Shaping a helical minibinder for a bacterial secondary thiamine-phosphate synthase enzyme

The site on this bacterial secondary thiamine-phosphate synthase enzyme poses a mixed chemical problem. Nonpolar side chains lie across helices, strands and loops, interspersed with polar groups that give up their bonds to water when covered. A binder has to accommodate both, and here a 73-residue minibinder meets them with two helices. All structures and changes in binding described here come from computation, not from measurement.

Target sequence: MEPMLFKTHGKREILDITDSIQKRLSSRAAGSGICFLNVLHTTAALTTADLDPGTDLDMLDAFEAMVPHLHYRHPHNPEHVPDHILSALIGTAVTIPCSQGQLVLGTWQRIILVELDGPRTRQVVCNFLPLPD

Starting binder sequence: SEEREEYRRIGRMGEALLASLEGRIAYLRQMIAINAADGSKKGKYLKAVLENMLRKAQRNKRYTKMLIAAAAS

Structure prediction before any mutation:
């Protein structure tokens, strides 16, 4: 269960990590079961989203628009508190079914790593629980 | 055995995630209500973003319950 490492290159960034996760499952000869993913950092997040061209920028814009509302309710915020709140709202873990070695995702659905305080190297743990035949 | 112990460990991780998801869902509902009451263009936009996040959290909760059940079997 070695963590997967992903390098980010901007302060805010969305990385599509779907193919990397699928490759890890394939390299472990994963069959059918449930994939559990967790990012080990409180200034990053994991979720799924459609990644049409431009959708990632719209999502980053939406997250940035939320930051003033988060600050308003925390009158003595350190500079990193909004990043932690965004991480909590988006989530740091996701559970995805896997069928015959393939992640069960919608047609345009991708697994994304959301960088909130980059550039950094981020650790993602991928666990797999096989289903009985 | 080591396999059964690993399944129990994954089940406990799933239960911790489930509890976290329930708290997150409650918080997202609060934030939706705040932004619905705001009524501004920005408030309506943020409400829509938060509703999408809520749907994702609810889906994740459903799959996490499946994980917990599978780990117990």
């Amino acid at each position: 269960m070695e963590p997967m490492l992903f390098k980010t290159h901007g302060k805010r960034e969305i990385l599509d990590i779907t193919d990397s996760i699928q490759k890890r499952l394939s390299s472990r000869a994963a069959g059918s079961g449930i994939c559990f993913l967790n990012v080990l950092h409180t200034t990053a997040a994991l979720t799924t989203a459609d990644l049409d061209p431009g959708t990632d920028l719209d999502m980053l814009d939406a997250f940035e628009a939320m930051v003033p509302h988060l600050h308003y309710r925390h009158p003595h915020n350190p500079e990193h508190v909004p990043d932690h709140i965004l991480s909590a709202l988006i989530g740091t873990a996701v559970t995805i079914p896997c069928s015959q070695g393939q992640l069960v995702l919608g047609t345009w659905q991708r697994i994304i790593l959301v960088e909130l305080d980059g550039p950094r190297t981020r650790q993602v743990v991928c666990n797999f629980l096989p289903l009985p035949d | 055995s080591e396999e059964r112990e690993e399944y129990r460990r994954i089940g406990r991780m799933g239960e911790a995630l489930l509890a976290s998801l329930e708290g997150r869902i409650a918080y997202l509902r609060q934030m939706i209500a705040i932004n619905a009451a705001d009524g501004s263009k920005k408030g309506k936009y943020l409400k829509a973003v938060l509703e999408n996040m809520l749907r994702k959290a609810q889906r994740n909760k459903r799959y996490t319950k499946m994980l917990i059940a599978a780990a117990a079997s």

Each trial mutates the running best, which at first is the starting binder.

What happens when M13Y and V49E are made together? Binder M13 rests on target F36, while binder V49 grazes target A62 and M66. The pair ranks worse and is dropped. The model finds no reliable placement for it. A rigid ring may fit poorly at 13, or a charge may be unwelcome at 49, but the trial cannot separate the two.

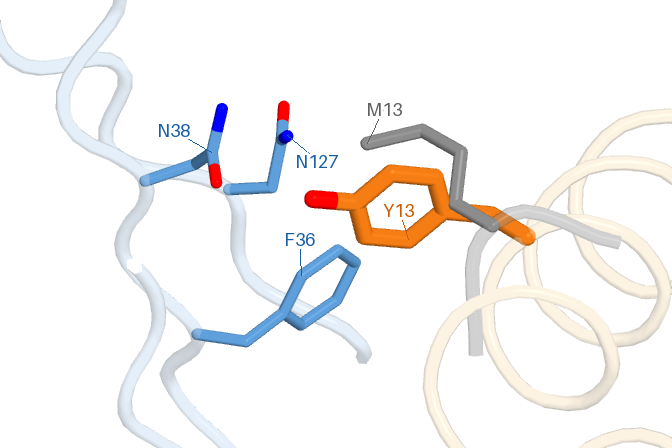
M13Y near target F36, N38 and N127, with the old side chain gray, the new one orange and target residues blue. Only one of the repeated predictions is pictured each time, with dashes for its possible hydrogen bonds; a bond that most other predictions lack is treated as absent in the text.

How do L28W and Y63M fare? Binder L28 touches target L89, and binder Y63 lies against target T95 and P97. The ranking is about the same, so the start remains the running best. Both new residues keep those partners, with W28 adding target M66 and M63 adding target I34. Other contacts form and break elsewhere, so gains and losses may cancel.

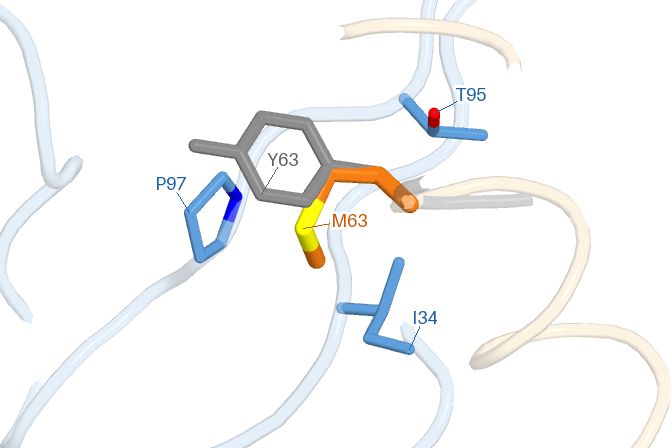
Y63M beside target I34, T95 and P97.

What does L50Y do? Binder L50, on the second helix, only brushes target M66. By the model, this variant is far more likely to bind, and it becomes the running best. Y50 settles against that methionine, probably because its longer, flat side chain covers surface that leucine hardly reaches. Elsewhere, binder R24 gains a hydrogen bond to the backbone of target I90, and binder L28 leaves target L89.

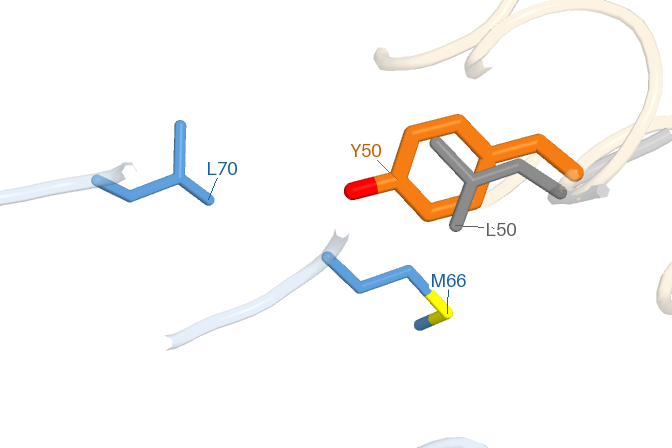
L50Y with target M66 and L70.

What follows from pairing R9H with N60T? Binder R9 hydrogen-bonds to target N127, while binder N60 bonds to the backbone of target A93 and T95 and touches V94 between them. The variant ranks far worse and is set aside. It has no dependable bound structure. Threonine may be too short to bridge the target strand, though the loss of arginine could also matter.

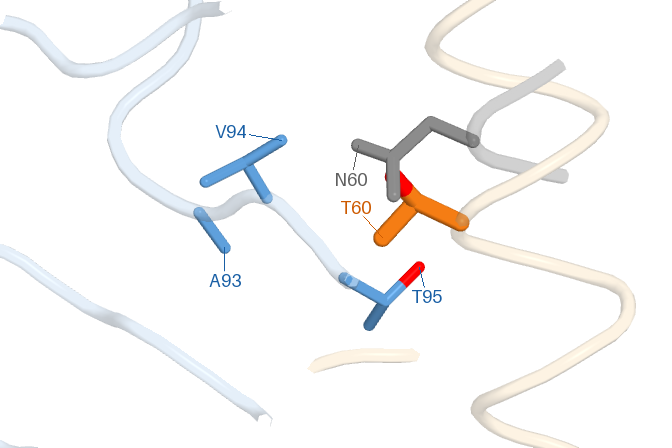
N60T beside target A93, V94 and T95.

And what of N60L alone? It replaces the amide that bonds to the backbone of target A93 and T95. The model rates binding far less likely, and N60 stays. No convincing complex emerges. Leucine is close to asparagine in size, so the likely cost is covering backbone groups without offering them hydrogen bonds.

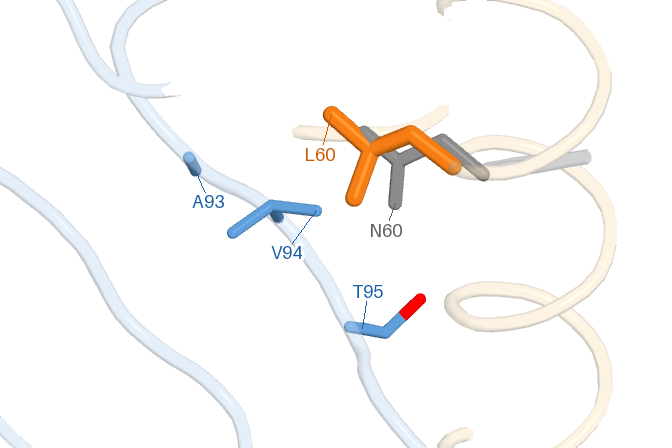
N60L laid onto the earlier design's pose, with target A93, V94 and T95.

How does the binder respond to M13V? Its M13 lies against the ring of F36, on a target strand. The design ranks far worse, so methionine is kept. The model cannot place this variant with confidence. Short, branched valine probably lacks the reach and flexibility to follow the ring, and it also suits a helix less well.

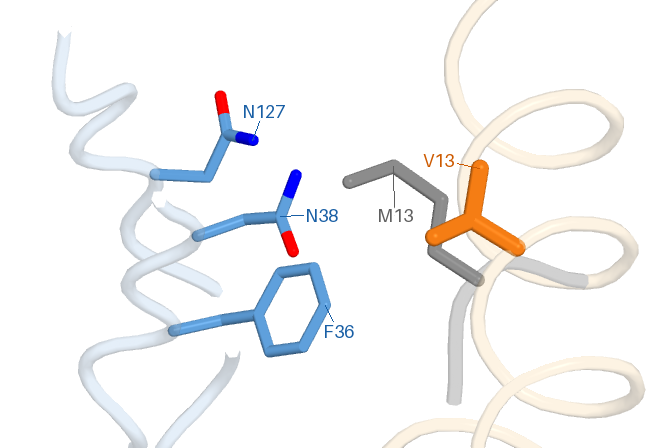
M13V near target F36, N38 and N127.

What is the effect of R24Q? In the running best, R24 hydrogen-bonds to the backbone of target I90. Binding becomes far less likely, by the model, and the mutation is dropped. The bound arrangement is uncertain, but shorter, neutral glutamine may fail to reach the backbone oxygens at the end of this target helix.

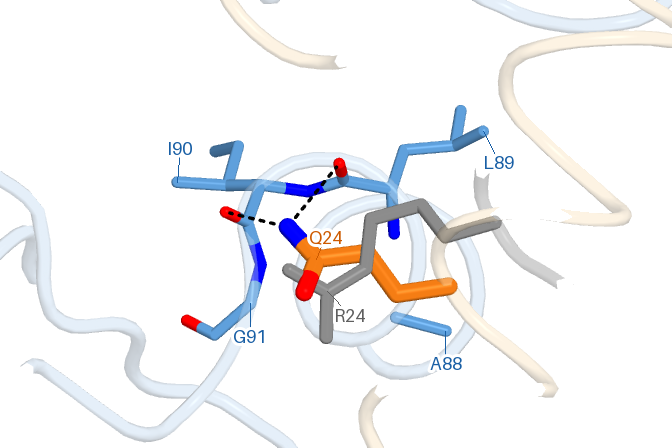
R24Q beside target A88, L89, I90 and G91.

Where do I10V and K42L leave the design? Binder I10 lightly touches target F128 and L129, and binder K42 skims target A65 and H69. Together they rank far worse, and the running best stands. No trustworthy placement results, and such faint original contacts do not explain so large a drop.

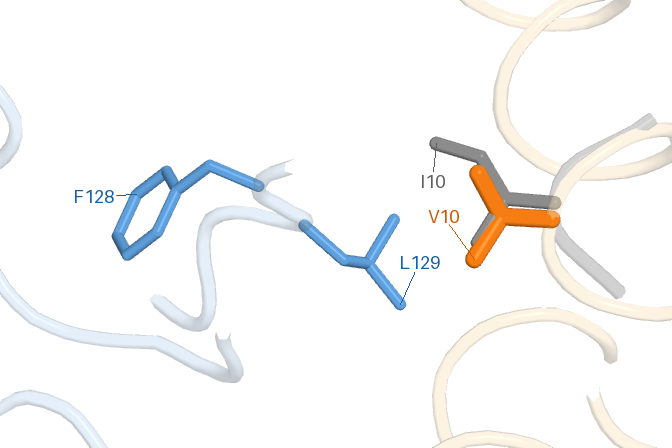
I10V with target F128 and L129.

What if I10V comes with A70L instead? Binder I10 again grazes target F128 and L129, while binder A70 sits against target L131. This pair ranks far better, and both mutations carry forward. V10 rests on target N127 and L129, and binder L70 spans target I34, L129 and L131. Nearby, binder L67 reaches target L129, and binder Y7 bonds to the backbone of target P130. Leucine plausibly fills out a nonpolar cluster. Since I10V appears in both pairs, their contrast points to the accompanying mutations, though valine's own contribution is unknown.

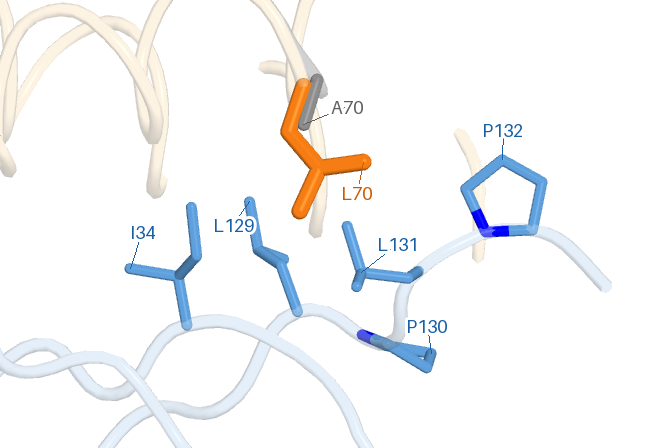
A70L among target I34, L129, P130, L131 and P132.

What comes of R59P? Binder R59, within the second helix, hydrogen-bonds to target T48. The variant is far less likely to bind, by the model, and is discarded. Its position on the target is unresolved. Proline lacks the backbone hydrogen that a helix needs, so it probably distorts the stretch carrying binder N60.

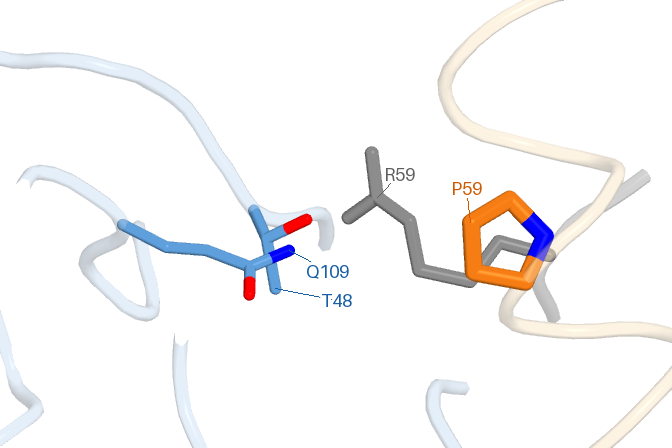
R59P near target T48 and Q109.

How does R24Q behave in the current running best? Here binder R24 leans on target L89. Once more the mutation ranks far worse, and arginine remains. Again the model offers no reliable complex. The same result in two backgrounds suggests that arginine's length or charge matters beyond any single hydrogen bond.

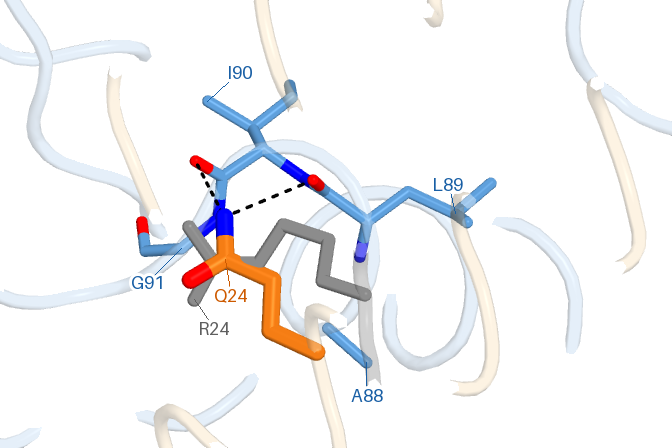
R24Q with target A88, L89, I90 and G91.

What does M53A change? Binder M53 nestles among target M66, L89 and I90. The model finds the variant far less likely to bind, so it is not kept. No clear binding arrangement appears. Alanine's lone methyl group would probably leave a hollow between these nonpolar side chains.

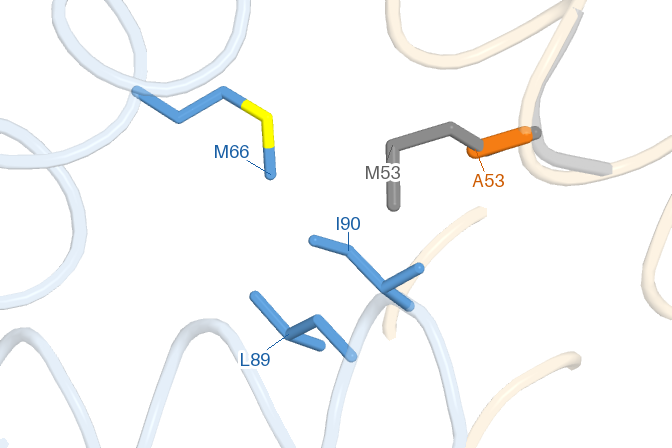
M53A laid onto the earlier design's pose, with target M66, L89 and I90.

How do M13W and T64S work together? Binder M13 contacts target F36, and binder T64 hydrogen-bonds to target T95. The combination ranks far worse, and neither is retained. The model settles on no firm placement. Tryptophan may crowd the strand surface, while serine keeps a hydroxyl but loses a methyl group that may help orient it. Either or both could be responsible.

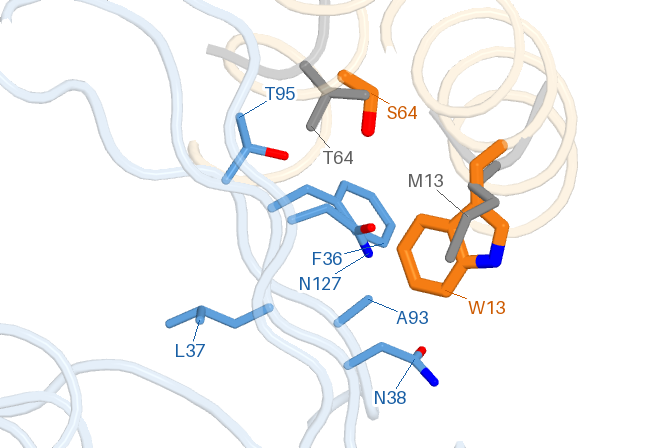
M13W and T64S laid onto the earlier design's pose, near target F36, N38, A93 and T95.

What happens with Y45K? The ring of binder Y45 covers A62 on a target helix. By the model, binding is far less likely, so tyrosine stays. K45 makes no consistent contact with the target, despite the acidic target residues D58 and D61 nearby. A broad ring seems to suit this spot better than a mobile charged chain.

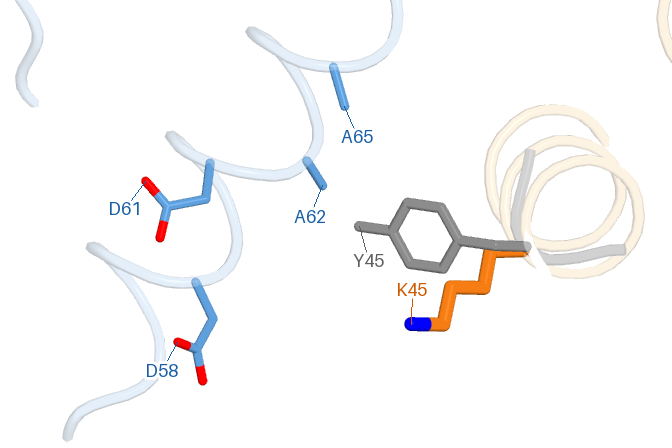
Y45K beside target D58, D61, A62 and A65.

Where does R59Q land? It replaces the arginine that hydrogen-bonds to target T48. The variant ranks better and becomes the running best. Q59 bonds to target Q109 instead, and binder Y45 extends its contact to target A65. Glutamine may provide a well-matched amide partner while, unlike proline, preserving the helix.

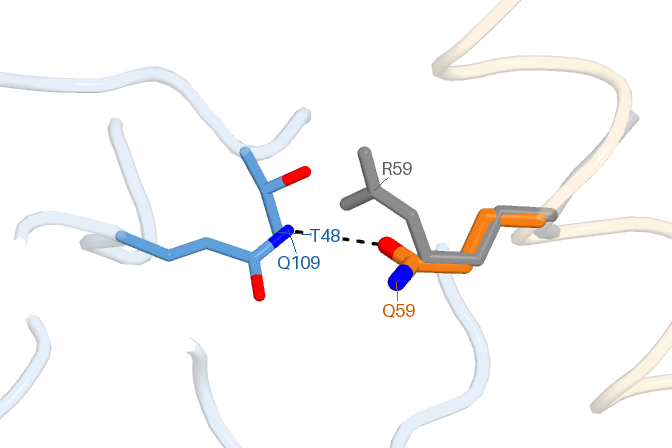
R59Q with target T48 and Q109.

What does E6L bring? Binder E6 makes only glancing contact with target N127 and L129. The model rates binding about equally likely, and the running best is unchanged. L6 lies against target L129, but binder R9 loses its hydrogen bond to target N127, which may offset the gain.

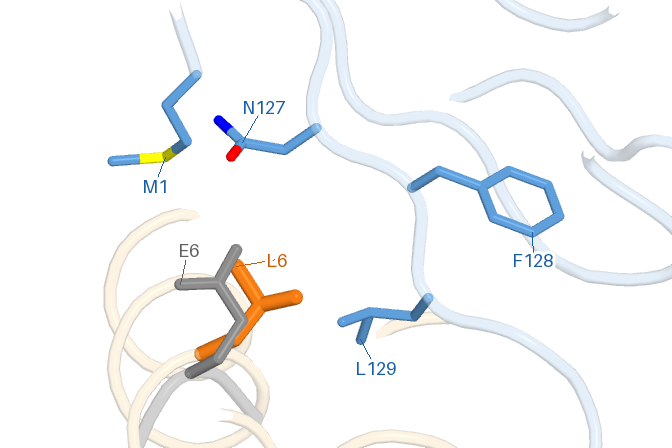
E6L near target M1, N127, F128 and L129.

The best design overall carries I10V, L50Y, R59Q and A70L. It ranks far better than the start, and its interface is predicted with confidence.

Final binder sequence: SEEREEYRRVGRMGEALLASLEGRIAYLRQMIAINAADGSKKGKYLKAVYENMLRKAQQNKRYTKMLIALAAS

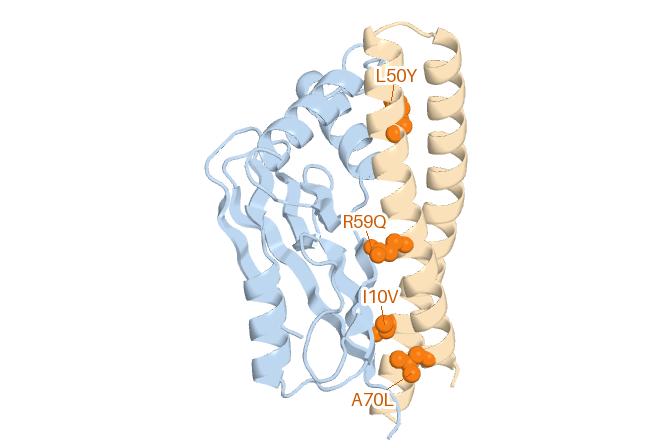
The whole final complex, with the target pale blue, the binder pale orange and side chains that differ from the start as orange spheres.

Against this target, the predictions favor substantial nonpolar side chains on the helical patch: binder Y45 over target A62 and A65, binder Y50 on target M66, and binder M53 among target M66, L89 and I90. Toward the other end of the site, they favor flexible methionine at binder position 13 against target F36. They also favor leucine at binder position 70, tested together with valine at 10, against target I34, L129 and L131.

The preferred polar residues appear to be matched in reach to their partners. These are asparagine at binder position 60 for the backbone of target A93 and T95, arginine at 24 for the helix end around target A88 and L89, and glutamine at 59 for target Q109. In the binder, the predictions argue against shortening M13, R24 or M53, trading the ring of Y45 for lysine, removing the amide of N60, or putting proline within the second helix. Added nonpolar contact does not always raise the ranking, so each gain should be weighed against what it displaces.